How does a binder hold on to a surface where oily side chains lie right beside charged ones? It has to shield the first kind from water without stranding the second, or pressing a like charge against it. This site on a PadR N-terminal domain-containing transcription regulator from Balneolaceae poses that problem, with leucines, a tyrosine and a methionine among glutamates, lysines and arginines.

The target sequence is: MKLLTRTEEFILLAVWKLRDDAYSIPIQEKLNEITDKDWSLGGIYMPLERLEKRGFLKSQLSDSTPERGGRQKRIYSLTPSGKEALHHAYEVQQAIWQGVPQLLFGGN

The starting design, a helical minibinder of 71 residues, is: SLKAKVKKLSKKNLRRFKRLMRFLYRFGGPSSSEFSSIFGDDVDESTVEEFFELAEEFFKDGGDNLEELLN

Computed backbone of the complex, before any changes:
């Protein structure tokens, strides 16, 4: 299994954290918050499109709301393959970081 | 202005931008298949970024008159 890029990992996790509110603007805001970086909408949509095309995400249109002038929103959710890819990324991270926090960060 | 920036697009990119804006305006954005249909498989990333910058500007200004922007 090919590792997710850092951007792909962040987007999948942001989608998971947002539950039923995972559309472009909240995803952008979540990523800005987590990474302390200004993500563009285009910089999010290109990975979203690729992740959906690869089968790691799926999307559906929500019902419109009066608060948005009746406009729908495209809600993303993880697929089983997306969850598996995150699990693999987590396992690799655990292996790389084994023993590191106590030795590297413990004296500071 | 936003309309002036849109007028600078090539004919091909104007058609792509119109399609993108219709999906953003009505449906909150394209699906992956719709995105591929708009841009193709070998689209220049900077072109996609430009389109989304224009879209963000439109919605910041209230996003009220898509027809006037596109025509």
């Amino acid at each position: 299994m090919k590792l997710l890029t850092r951007t792909e990992e962040f987007i999948l996790l942001a989608v998971w954290k947002l539950r039923d509110d995972a559309y472009s603007i909240p995803i952008q805001e979540k990523l800005n918050e987590i990474t302390d970086k200004d993500w563009s909408l285009g910089g999010i949509y290109m990975p979203l499109e690729r992740l959906e095309k690869r089968g790691f995400l799926k999307s559906q249109l929500s019902d419109s709301t009066p608060e948005r002038g009746g406009r729908q929103k495209r809600i993303y959710s993880l697929t089983p393959s997306g969850k598996e890819a995150l699990h693999h990324a987590y396992e690799v991270q655990q292996a790389i970081w084994q023993g590191v926090p106590q030795l590297l960060f413990g004296g500071n | 202005s936003l309309k002036a920036k849109v007028k600078k697009l090539s004919k091909k990119n104007l058609r792509r931008f119109k399609r993108l804006m219709r999906f953003l305006y009505r449906f909150g954005g394209p699906s992956s298949s719709e995105f591929s249909s708009i841009f193709g498989d070998d689209v220049d990333e900077s072109t996609v970024e430009e389109f989304f910058e224009l879209a963000e500007e439109f919605f910041k200004d209230g996003g009220d008159n898509l027809e006037e922007l596109l025509n």

All structures and binding effects here are computed, not measured, and may be mistaken. Each variant carries one mutation in the binder and is compared with the template, the best design up to that point.

What happens with F to N at position 35, in helix 3? Predicted binding is much weaker. F35 rests against target E49, whereas the asparagine variant cannot be placed on the target with confidence. A small polar amide is probably a poor substitute for the ring's broad surface.

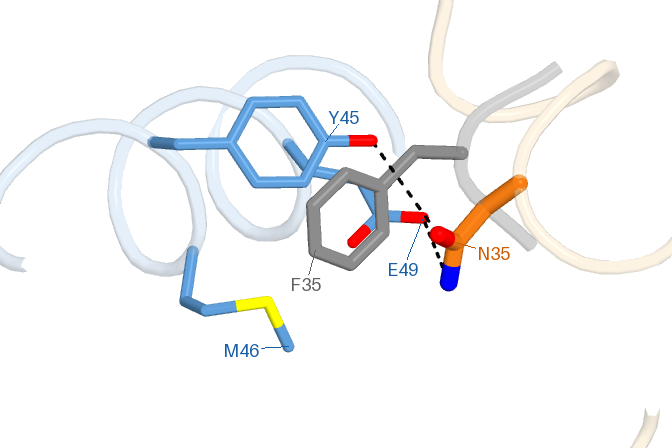
F to N at position 35, with the old side chain gray, the new one orange, and target Y45, M46 and E49 blue. The close-ups each come from a single predicted structure, whose polar contacts are dashed; the discussion ignores those that don't recur across predictions.

Does E to T at position 45, in helix 4, make a difference? It is predicted to be neutral. Both side chains lie against target M46, so that contact seems to need neither the length nor the charge of glutamate. The template keeps E45.

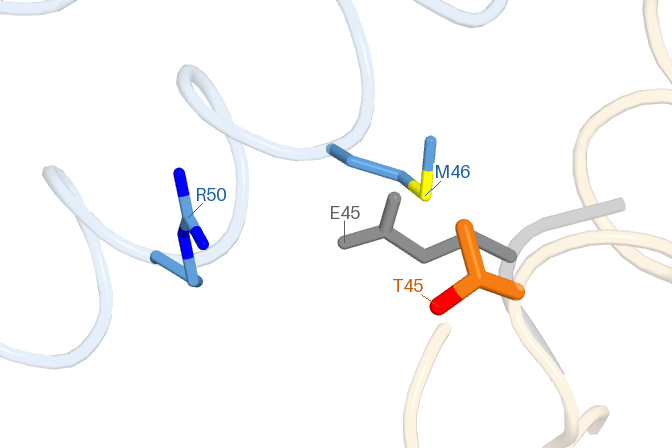
E to T at position 45, with target M46 and R50.

How does F to V at position 35 fare? It ranks lower. No reliable bound arrangement emerges to show what replaces the ring's contact with target E49. Valine is nonpolar but short and branched, which suggests that oiliness alone is insufficient here.

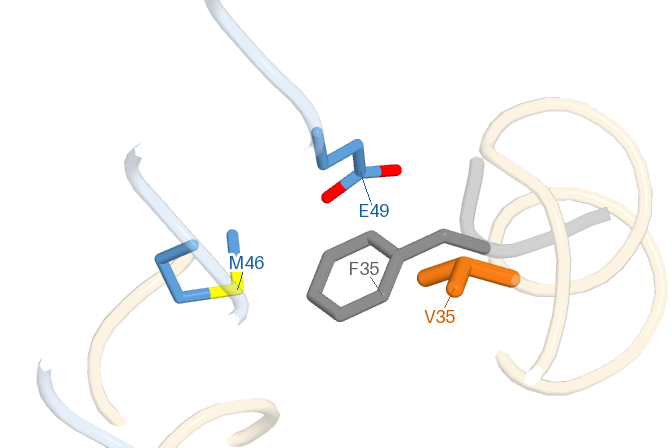
F to V at position 35, beside target M46 and E49.

What about G to Y at position 29, in the loop between helices 2 and 3? This mutation is computed to be highly favorable. Glycine offers only a backbone hydrogen bond to target R74. Tyrosine keeps that bond, settles among target S24, I44, Y45, L48, R74 and Y76, and hydrogen bonds to the backbone of target L41. The likely reason for the gain is that its ring fills a largely nonpolar pocket that glycine leaves empty.

The surroundings adjust too. Binder P30 takes over from G28 in making a backbone hydrogen bond to target Y45, binder F35 reaches that same tyrosine, and binder S31 meets target R74. Meanwhile, binder F52 loses touch with target L41, and binder E56 loses its hydrogen bond to target Q28. The Y29 variant becomes the template.

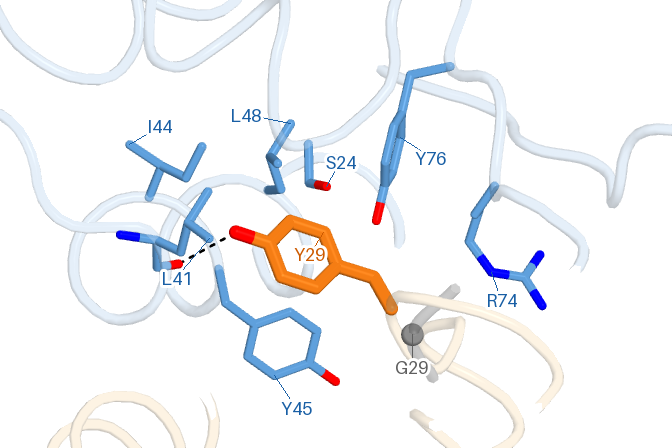
G to Y at position 29, among target S24, L41, I44, Y45, L48, R74 and Y76.

What does S to E at position 32, in helix 3, do? The variant ranks far lower. S32 sits against target E49, E52 and K53, with its backbone hydrogen bonded to E52, and with glutamate there is no convincing model of the complex. The nearby acids may repel it, or the longer side chain may simply not fit.

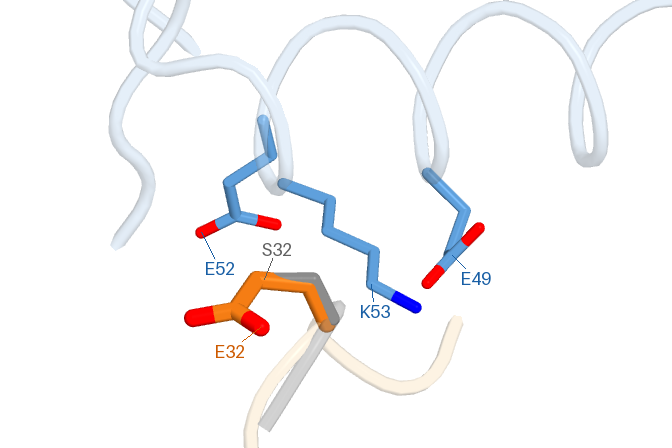
S to E at position 32, with target E49, E52 and K53.

Is E to F at position 45 a help or a hindrance? It is predicted to be deleterious. In this template, binder E45 touches target M46 and forms a salt bridge with target R50. Phenylalanine touches both but cannot pair with the charge, and binder V48 loses contact with target Y45. Since threonine is tolerated in the starting design, the ring's bulk may matter as well as the lost salt bridge.

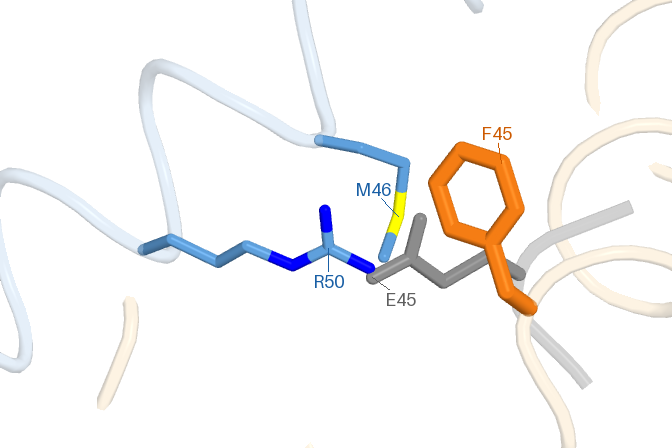
E to F at position 45, near target M46 and R50.

And P to L at position 30, in the loop? Predicted binding is far weaker. P30 leans on target Y45 and hydrogen bonds to it through the backbone, while the leucine variant's placement is uncertain. Proline restricts backbone rotation, so it plausibly holds the loop in a shape that suits the target.

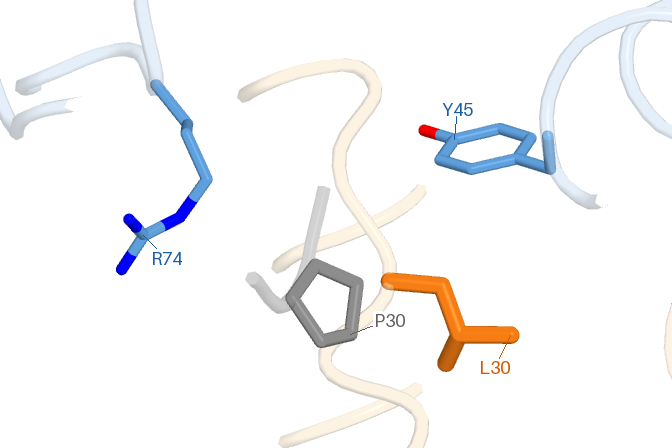
P to L at position 30, with target Y45 and R74.

Does the extra carbon of V to I at position 48, in helix 4, matter? The ranking is essentially unchanged. Either residue lies against target Y45 and M46, so the added bulk finds no new partner, and V48 stays.

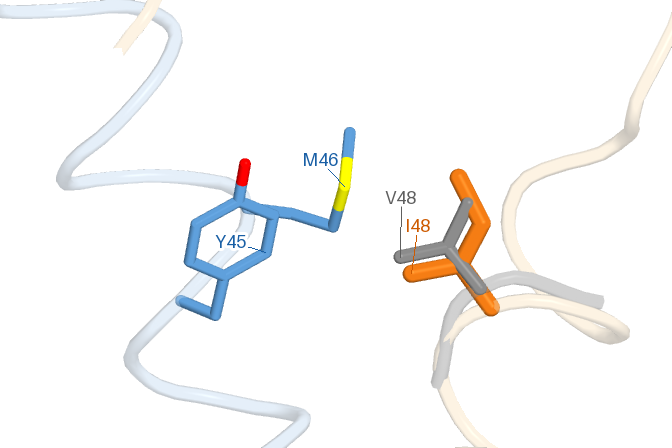
V to I at position 48, beside target Y45 and M46.

What follows from E to D at position 49, in the binder's helix 4? It is computed to be strongly unfavorable. The glutamate only grazes target G42 and M46, yet the aspartate variant has no dependable bound structure. The contacts do not explain this, though aspartate's poorer fit to helices may contribute.

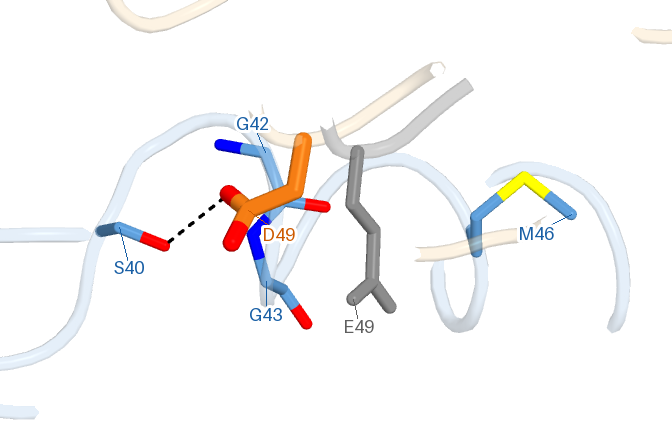
E to D at binder position 49, with target S40, G42, G43 and M46.

How does a positive charge fare, with S to R at position 32? This variant ranks much lower. Serine's close fit against target E49, E52 and K53 gives way to a complex that cannot be modelled with confidence. With long side chains of both charges disfavored, limited room is a likelier explanation than charge alone.

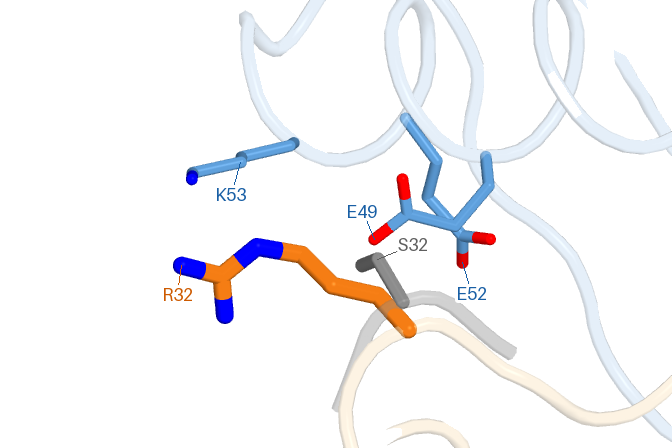
S to R at position 32, near target E49, E52 and K53.

What comes of F to M at position 35? The mutation is predicted to be strongly deleterious. F35 now spans target Y45, M46 and E49, but methionine reaches only Y45. Binder S32 also lets go of target E52, and binder R26 loses its backbone hydrogen bond with target Q72. New contacts, including a backbone hydrogen bond between binder F27 and target R74, apparently do not compensate. Together, asparagine, valine and methionine point to a need for the flat, rigid ring.

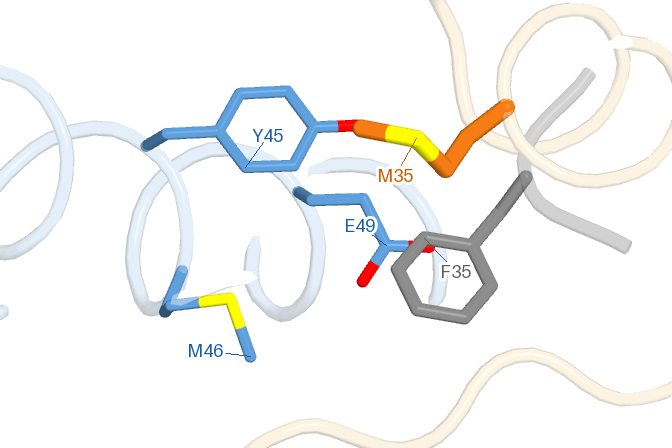
F to M at position 35, with target Y45, M46 and E49.

Where does E to L at position 56, in helix 4, leave the design? Predicted binding is weaker. Glutamate rests on target L41, which the new leucine merely brushes. Matching one oily residue with another seems to be of little use when the side chain falls short of its partner.

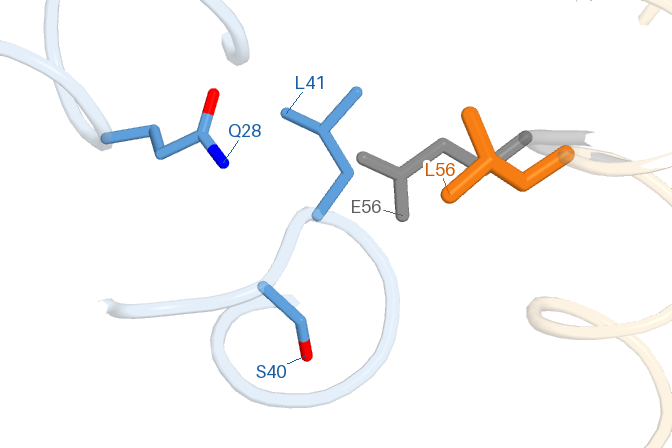
E to L at position 56, with target Q28, S40 and L41.

What if a hydroxyl is removed, by Y to F at position 29? The variant ranks higher. Phenylalanine gives up the hydrogen bond to the backbone of target L41 and the packing against target I44 and R74. It nestles among target S24, L41, Y45, L48 and Y76, keeping its backbone bond to R74. Binder F52 regains target L41, and binder E56 hydrogen bonds to target Q28 and the L41 backbone. Removing the hydroxyl may free that backbone for E56 while leaving the pocket filled. This variant becomes the template.

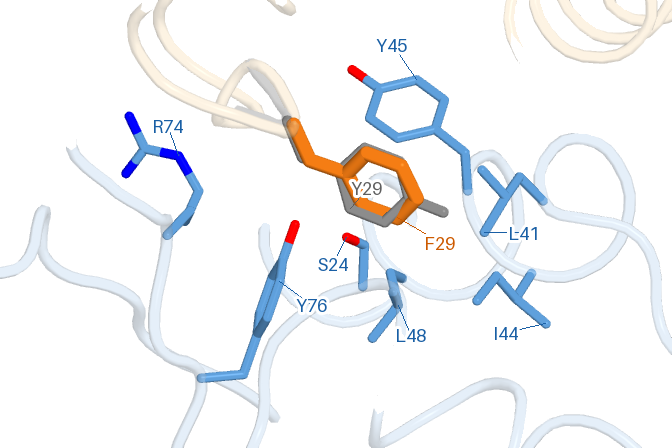
Y to F at position 29, among target S24, L41, I44, Y45, L48, R74 and Y76.

Does R to K at position 26, in helix 2, shift anything? Predicted binding stays about the same. The hydrogen bond with target Q72 runs from backbone to backbone, so either residue can supply it. R26 is retained.

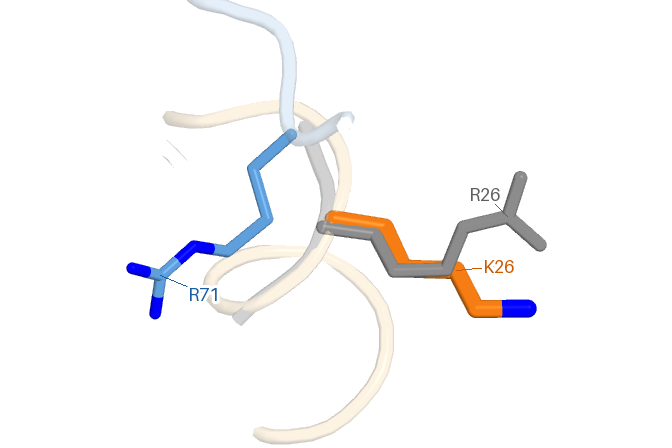
R to K at position 26, with target R71.

What is the effect of S to E at position 31, in the loop? It is computed to be very unfavorable. Serine lies against target R74. Glutamate keeps that contact and adds a salt bridge to it, but also brings its charge close to target E52. That repulsion probably outweighs the new pairing, so a charge has to be judged against all its neighbors.

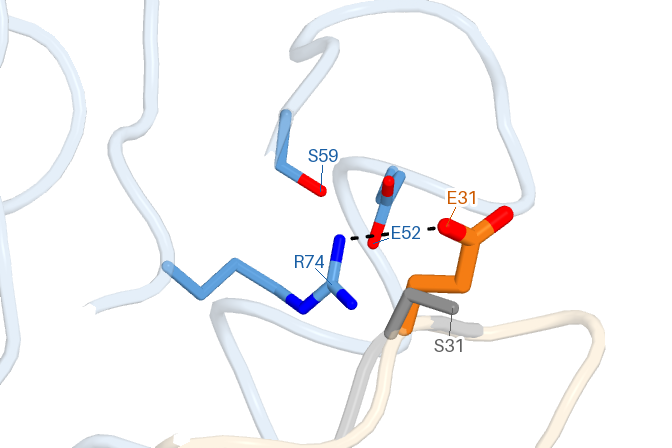
S to E at position 31, with target E52, S59 and R74.

How does a larger ring do, with Y to W at position 25 in helix 2? It ranks about level with the template. Tyrosine both touches and hydrogen bonds to target R71, while tryptophan hardly reaches it. That interaction appears to contribute little, and Y25 remains.

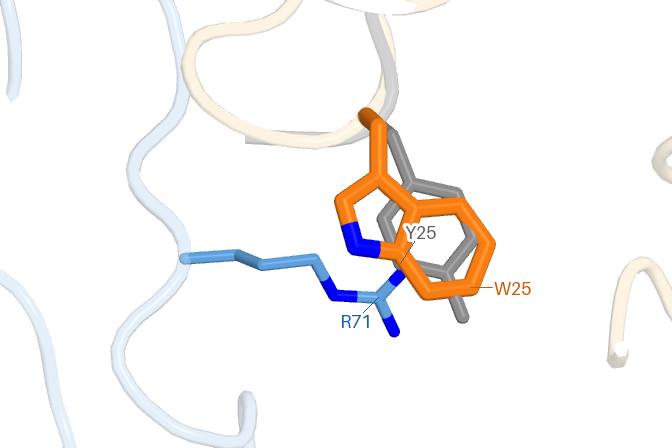
Y to W at position 25, beside target R71.

What does a charge reversal bring, with E to R at binder position 49? It is predicted to be neutral. Where glutamate skims target G42 and M46, arginine lies against M46 but approaches the positive target R50. The two effects may cancel, and the mutation is not carried forward.

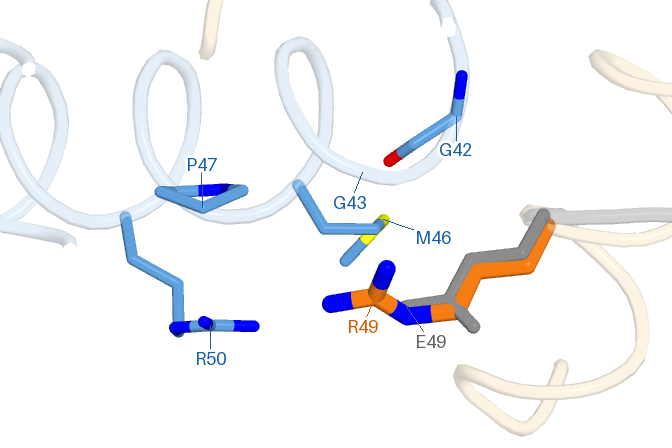
E to R at binder position 49, with target G42, G43, M46, P47 and R50.

And trimming that side chain, with E to A at position 49? Predicted binding hardly changes. Alanine makes no lasting contact, so glutamate's glancing touch on target G42 and M46 looks dispensable. Glutamate, arginine and alanine all suit helices, which fits the idea that aspartate's penalty arises within the binder. The template is unchanged.

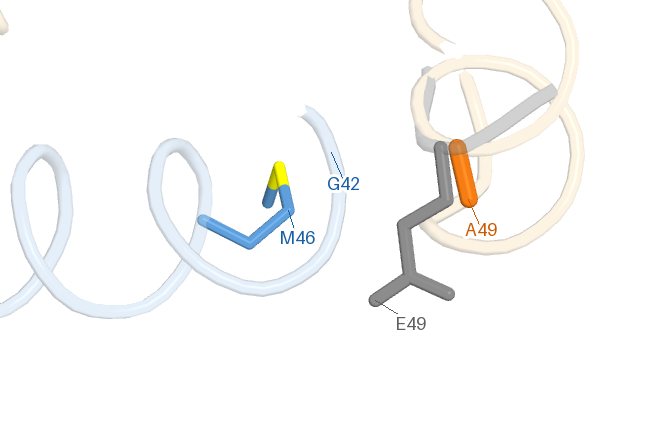
E to A at binder position 49, near target G42 and M46.

The best design overall differs from the start only by G to F at position 29. It ranks far higher than the starting design, and its interface is predicted with confidence.

Its sequence is: SLKAKVKKLSKKNLRRFKRLMRFLYRFGFPSSSEFSSIFGDDVDESTVEEFFELAEEFFKDGGDNLEELLN

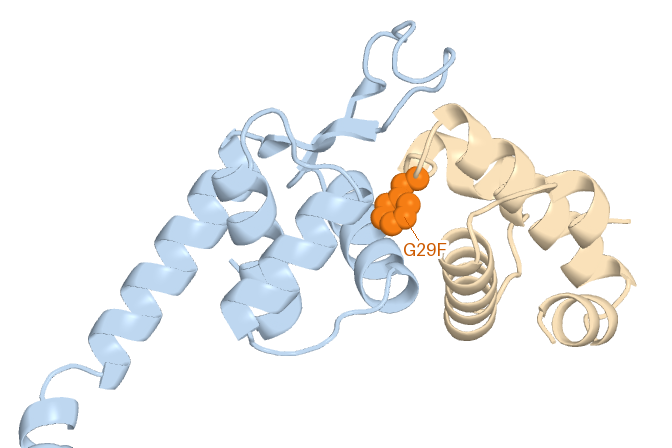
The final complex, with the target pale blue, the binder pale orange, and the side chain from G to F at position 29 as orange spheres.

What, then, does this target want? The predictions favor an aromatic ring at binder position 29, phenylalanine over tyrosine, in the pocket lined by target S24, L41, Y45, L48 and Y76. Around it they favor proline at 30, small serines at 31 and 32, and phenylalanine at 35 lying across target Y45, M46 and E49. In helix 4, glutamate is preferred to phenylalanine at 45 and to leucine at 56, while binder V48 and F52 cover nonpolar surface around target Y45.

Binder positions 25, 26 and 48 tolerate the similar residues tried, and 49 accepts arginine or alanine. The predictions argue against aspartate at 49, giving up the proline at 30 or the ring at 35, and placing long charged side chains at 31 or 32, close to target E52.